Client: My target is an anti-sigma factor antagonist from Candidatus Omnitrophota, or possibly one domain of it. Its sequence is: MHVAITEHSGVTVINIKGDIDINNSPEMKKFFDQVVREKRDKVLINLELVDYVDSSGLATLVEIYKKLRVYGGKLKLAKLSLKVKGLFEITKLNKLFDIVETESELYNFS

My starting nanobody is: EVQLVESGGGLVQAGGSLRLSCVASGISLRGALMAWYRQPPGNERDWVATIIADATVYADSVKGRFTVSRDNAKNTLYLQMNSLEPEDTATYYCWDVSRQIWGQGTLVTVSS

Here is the predicted structure of the unmutated complex.
Amino acid sequence: MHVAITEHSGVTVINIKGDIDINNSPEMKKFFDQVVREKRDKVLINLELVDYVDSSGLATLVEIYKKLRVYGGKLKLAKLSLKVKGLFEITKLNKLFDIVETESELYNFS
Amino acid sequence: EVQLVESGGGLVQAGGSLRLSCVASGISLRGALMAWYRQPPGNERDWVATIIADATVYADSVKGRFTVSRDNAKNTLYLQMNSLEPEDTATYYCWDVSRQIWGQGTLVTVSS
């Protein structure tokens, strides 16, 4: 698993490549905690290159969502694969997150 | 054998409270993706809440009134239901999402 943080038009973009599981969720959490410590107000997690997420990965995504809400930060999840999208639908986590797919949606947090 | 058994349902007055239990056997609920659903009389099953590890998500109709918790030592999932309304009348089911295993359900009747 590889994580890269970039910026685009005032949006903090967290790019994740590879599967998210119990073995690498703690590393991913360190990047998420940095973004929260910096009080970033517009956060986009790009999941385009993620084919699998286990329960540990899902819990870590819910955690950053909750932490951002404490100070009014906004979170989007982008470009979920069919497998990951199906997992979000069966768990109903798709009702928690703002999930976007098109370029026009990615960076418009208003 | 893997089983989920709900209990704690019954008749309660509007405004009252109940706590439902879902006891698992043959599997561990530790960190599991679990959900509560309910089926009102004559209707389809409706989603109530999802829990993953220590994170919870609730349907809008129950948010602020219902709380899901998990006791790993007892291998039990709970649904605390407060400020009950007649519209909450349903058979309540717990569901292991990953294993697609349902309990048999427990009936909750809320009288006005």

What is the site like?

Consultant: It is mostly helical. Target residues L58, A59, V62, I90, L93 and L96 offer nonpolar surface, alongside polar S55 and T91 and charged E63, K66, K92 and K95. Numbering is sequential along each chain, not an antibody scheme. All structures and binding effects here are computed, and none is measured.

Client: What does T to F at position 50 do? That CDR2 threonine hydrogen-bonds to the backbone of target T91.

Consultant: It is expected to hurt, so the starting design remains the running best. The variant has no reliable placement on the target. Phenylalanine is bulky and lacks a hydroxyl, and either could be responsible.

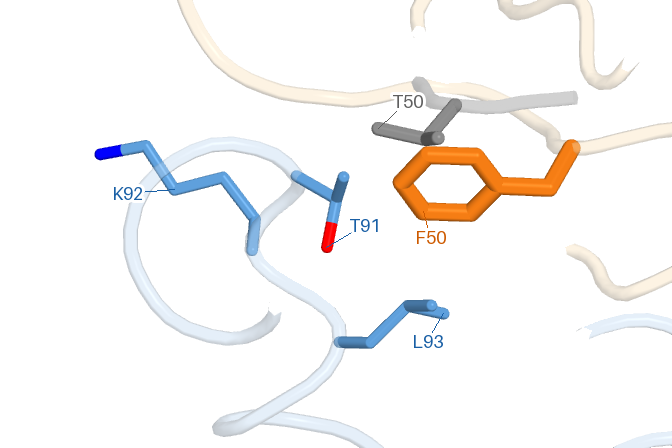
T to F at position 50 near target T91, K92 and L93, with the old side chain gray, the new one orange and target residues blue. The close-ups each come from a single predicted structure, whose polar contacts are dashed; some don't hold up in repeat predictions, and the text doesn't count them.

Client: And L to N at position 33, in CDR1? The leucine grazes target S55, L58, L87 and T91.

Consultant: Predicted binding is about the same, and the swap is not kept. Asparagine brushes only target S55 and L58, suggesting that the lost contacts matter little.

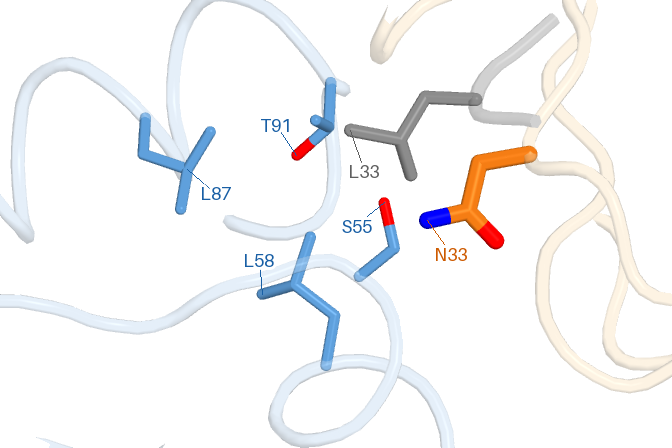
L to N at position 33, with target S55, L58, L87 and T91.

Client: What about A to L at position 53? This CDR2 alanine just reaches target A59.

Consultant: The modelled interaction gets stronger, making this the running best. Leucine packs against target V62, probably because it extends farther over the nonpolar surface. Binder I52 trades target S55 for V62, binder V57 meets target K95, and binder D54 gains a salt bridge to target K66.

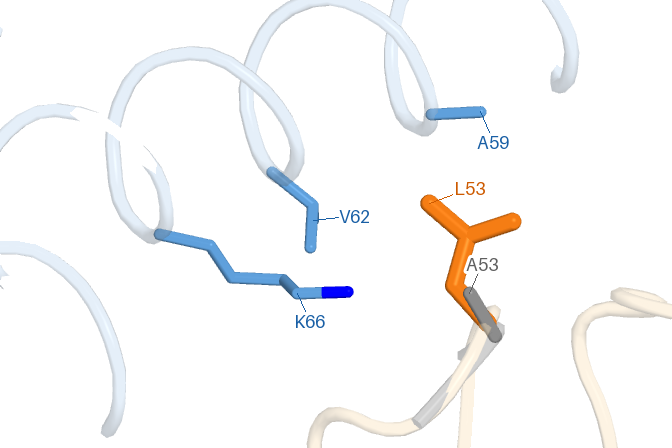
A to L at position 53, with target A59, V62 and K66 and the old binder overlaid on the new pose.

Client: How does D to S at position 54 fare, replacing the partner of target K66?

Consultant: This variant is expected to be a weaker binder. Serine has no stable contact, and the pose shifts, taking binder I52 off target V62. Losing the charge pair is a plausible cause.

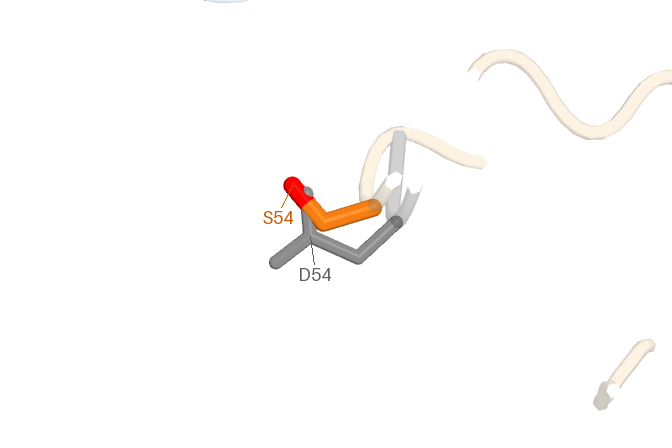
D to S at position 54, with the old binder overlaid on the new pose.

Client: What about T to V at position 50, where threonine bonds to target T91?

Consultant: The modelled interaction gets far weaker, and no convincing arrangement emerges. Valine has nearly threonine's shape, with a methyl in place of the hydroxyl, which points to the hydrogen bond as the important feature.

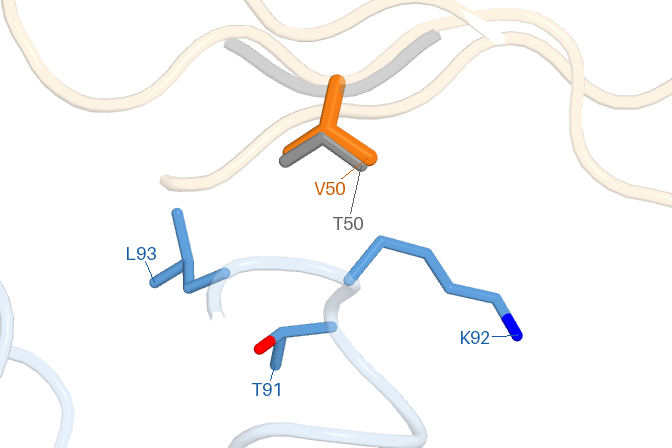
T to V at position 50, overlaid on the earlier pose with target T91, K92 and L93.

Client: And L to N at position 53, where leucine rests against target V62?

Consultant: That is expected to hurt. Asparagine only skims target A59. Binder A55 picks up target V62, and binder Y37 hydrogen-bonds to the backbone of target I90, but these apparently cannot replace leucine's nonpolar packing.

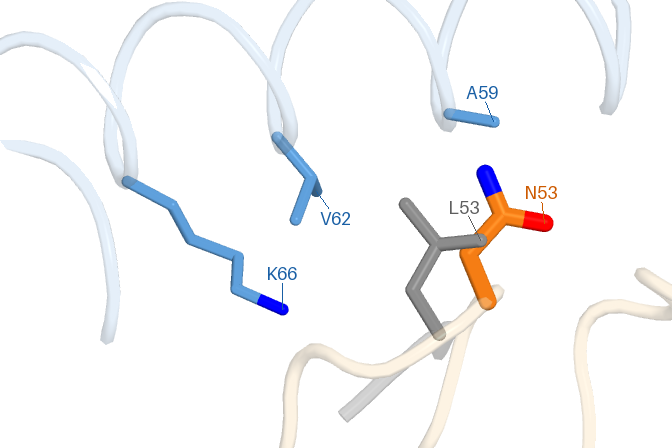
L to N at position 53, with target A59, V62 and K66.

Client: What of G to T at position 31? This CDR1 glycine has no lasting target contact.

Consultant: The modelled interaction is essentially unchanged, so glycine stays. Threonine brushes target S55. Elsewhere, gains such as binder V97 against target I90 may offset losses that include the salt bridge to target K66, so that bridge may not be indispensable.

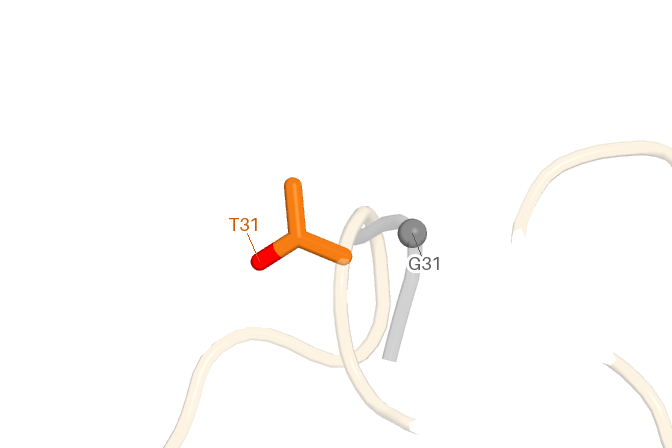
G to T at position 31, with the old binder overlaid on the new pose.

Client: How about D to K at position 54? The aspartate pairs with target K66.

Consultant: A weaker binder is expected. Lysine finds no steady partner, and the pose shifts, with binder I52 leaving target V62. Repulsion from target K66 could contribute, though the serine variant suggests that losing aspartate is enough.

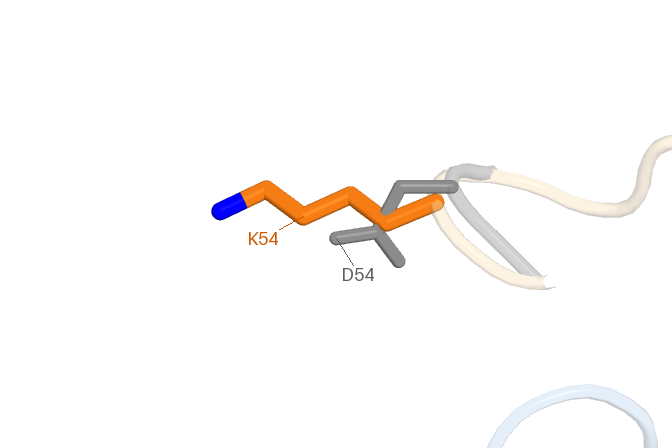
D to K at position 54, with the old binder overlaid on the new pose.

Client: Suppose we combine T to N at position 50, I to W at position 52 and D to E at position 54. Threonine bonds to target T91, isoleucine contacts target L58, A59, V62 and L93, and aspartate pairs with target K66.

Consultant: Together they are expected to hurt greatly, and the binder cannot be placed with confidence. Crowding by tryptophan or a lost hydrogen bond could explain it, but no swap is isolated.

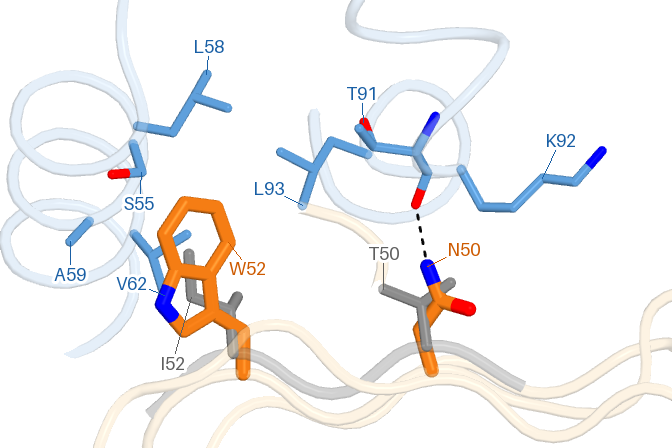
I to W at position 52 and T to N at position 50, with target residues including L58, V62 and T91.

Client: What does I to T at position 52 do alone, at that patch around target L58 and V62?

Consultant: The modelled interaction becomes much weaker, with no dependable pose. Threonine is smaller and more polar, so it probably covers this hydrophobic patch poorly.

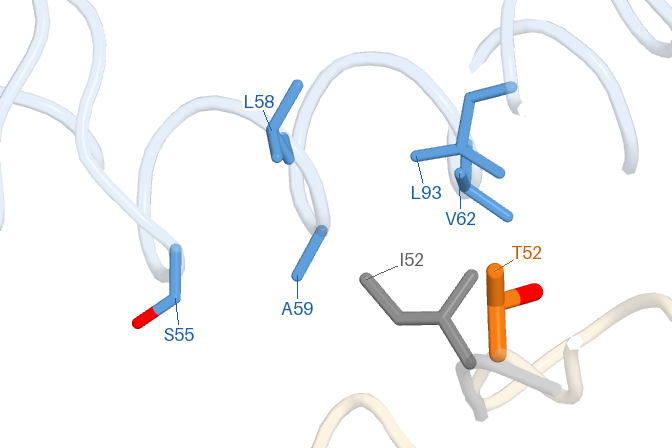
I to T at position 52, overlaid on the earlier pose with target S55, L58, A59, V62 and L93.

Client: And A to G at position 55? That CDR2 alanine lightly touches target V62 and L96.

Consultant: It is expected to hurt badly, leaving the binder's placement uncertain. Such light contacts hardly explain so large an effect. Glycine's flexibility may unsettle the loop.

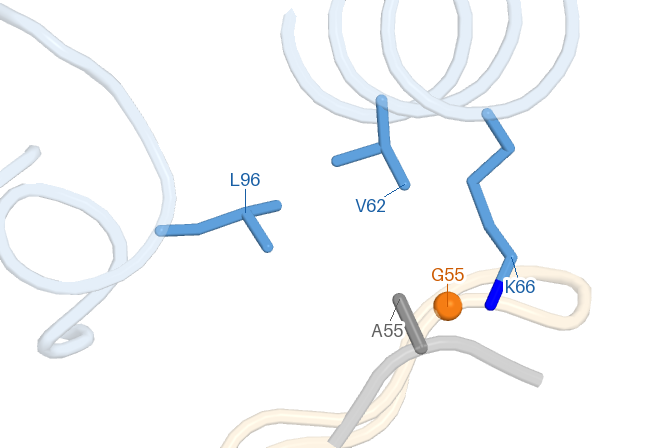
A to G at position 55, with target V62, K66 and L96.

Client: Consider T to R at position 50, I to N at position 52 and A to S at position 55. The old residues respectively bond to target T91, cover the hydrophobic patch, and graze target V62 and L96.

Consultant: This is expected to be a far weaker binder, and no trustworthy complex emerges. Added bulk, charge and polarity probably suit this surface poorly, though their shares cannot be separated.

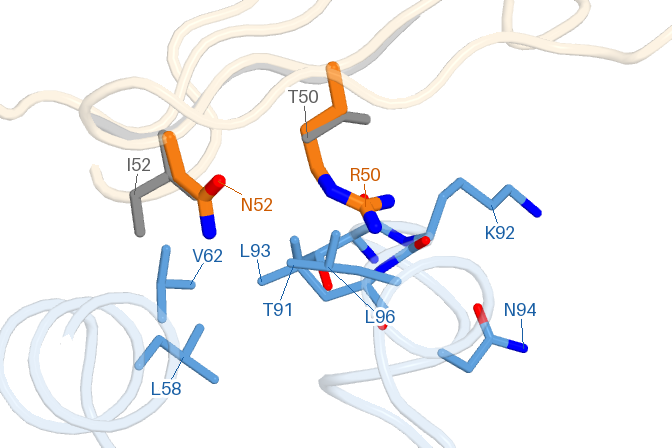
I to N at position 52 and T to R at position 50, overlaid on the earlier pose with target residues including L58, V62 and T91.

Client: What about I to F at position 52, L to D at position 53 and V to T at position 97? Isoleucine and leucine both contact target V62, while the CDR3 valine brushes target T91.

Consultant: The modelled interaction weakens sharply, and new contacts cannot be assigned reliably. A larger ring and a charge on the nonpolar patch are both suspects, but neither is tested alone.

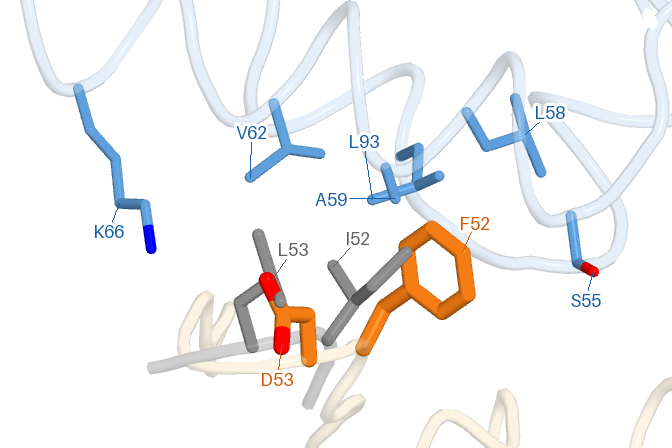
I to F at position 52 and L to D at position 53, with target residues including L58, A59 and V62.

Client: And L to D at position 53 with W to F at position 95 and S to H at position 98? Leucine meets target V62, while in CDR3 tryptophan lies against target I90 and serine grazes target S55.

Consultant: The combination is expected to hurt severely, with no settled pose. Aspartate at binder position 53 may again be unsuitable, but the CDR3 swaps could matter too. The running best still carries only A to L at position 53.

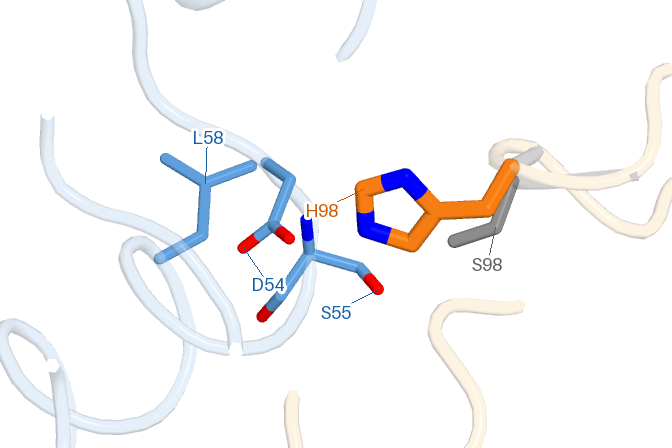
S to H at position 98, overlaid on the earlier pose with the target's D54, S55 and L58.

Client: How does I to L at position 52 fare? Isoleucine contacts target L58, A59, V62 and L93.

Consultant: It is expected to help and joins the running best. Leucine packs against target L58, A59 and V62, but no longer L93, so the contacts do not explain the gain. Its different branching may fit more comfortably.

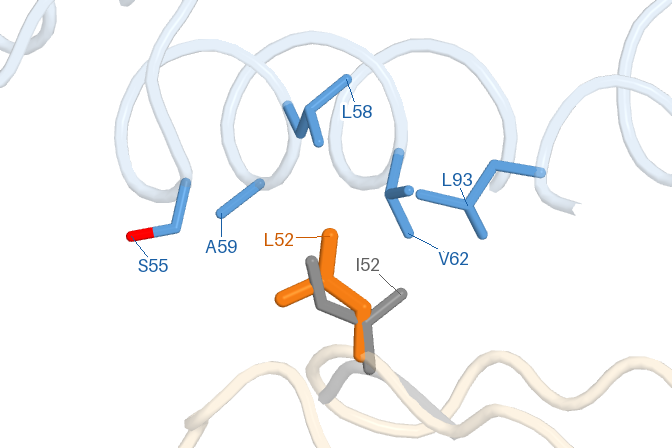
I to L at position 52, with target S55, L58, A59, V62 and L93.

Client: What about V to I at position 97, where valine just reaches target T91?

Consultant: The modelled interaction gets stronger, and this swap is carried forward. Isoleucine packs against target T91, its extra carbon probably closing a small gap.

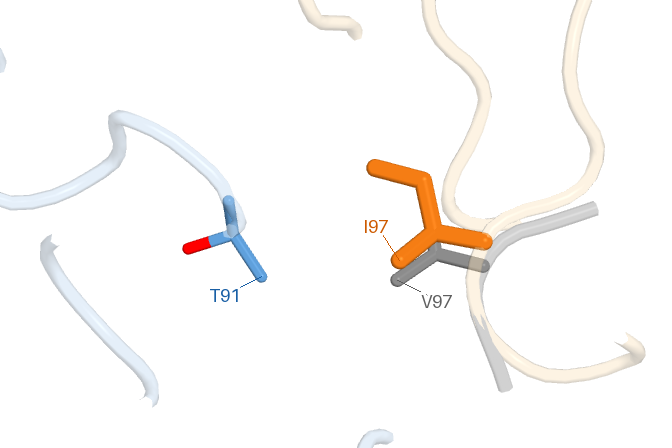
V to I at position 97, with target T91.

Client: Take L to V at position 29, S to A at position 98 and Q to N at position 100. Serine brushes target S55, and the others have no steady contact.

Consultant: This variant is expected to be a stronger binder and becomes the running best. Alanine still brushes target S55, and the other two remain without steady partners. The contacts offer no explanation, and no single swap can take the credit.

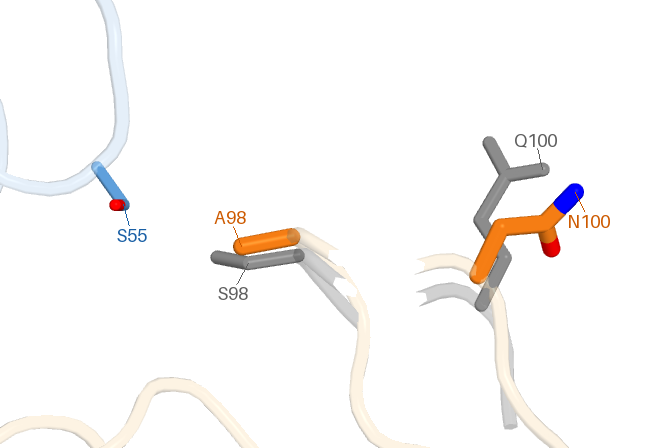
S to A at position 98 and Q to N at position 100, with target S55.

Client: And L to S at position 53? Leucine now lies against target A59, V62 and E63.

Consultant: The modelled interaction gets weaker, so leucine stays. Serine only grazes target A59, and binder V57 loses its packing against target K92. Like alanine and asparagine, serine seems to lack the nonpolar reach to cover target V62.

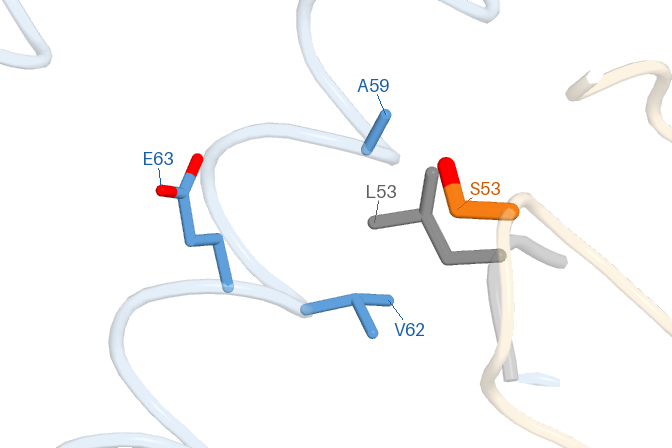
L to S at position 53, with target A59, V62 and E63.

Client: Which design comes out best overall?

Consultant: The one carrying V29, L52, L53, I97, A98 and N100. It has a confidently modelled interface and is expected to be a far stronger binder than the starting design. Its sequence is: EVQLVESGGGLVQAGGSLRLSCVASGISVRGALMAWYRQPPGNERDWVATILLDATVYADSVKGRFTVSRDNAKNTLYLQMNSLEPEDTATYYCWDIARNIWGQGTLVTVSS

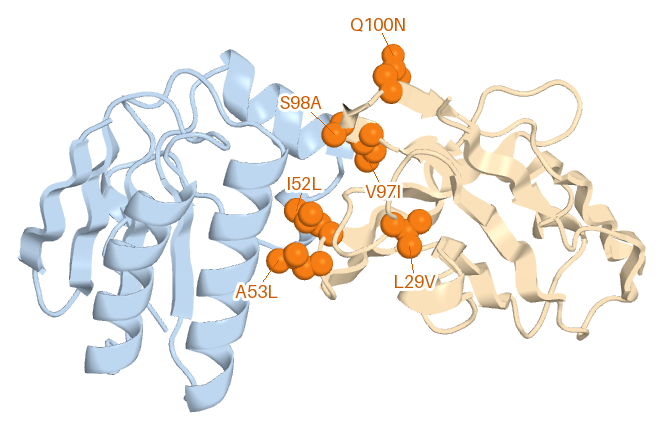
The whole final complex, with the target pale blue, the binder pale orange and side chains that differ from the start as orange spheres.

Client: So what does this target want from a binder?

Consultant: The predictions favor an interface built around CDR2. Threonine at position 50 supplies a hydrogen bond to the backbone of target T91. Leucines at 52 and 53 cover the helix bearing target L58, A59 and V62. Aspartate at 54 pairs with target K66, and alanine at 55 may steady the loop.

In CDR3, isoleucine is favored over valine at 97, against target T91. Binder W95 meets target I90, while binder W47 and V57 lie against target K92 and K95, though none of those three is varied alone.

The predictions argue against removing the hydroxyl at binder position 50, putting small or polar side chains at 52 or 53, replacing the aspartate at 54 with serine or lysine, and introducing glycine at 55.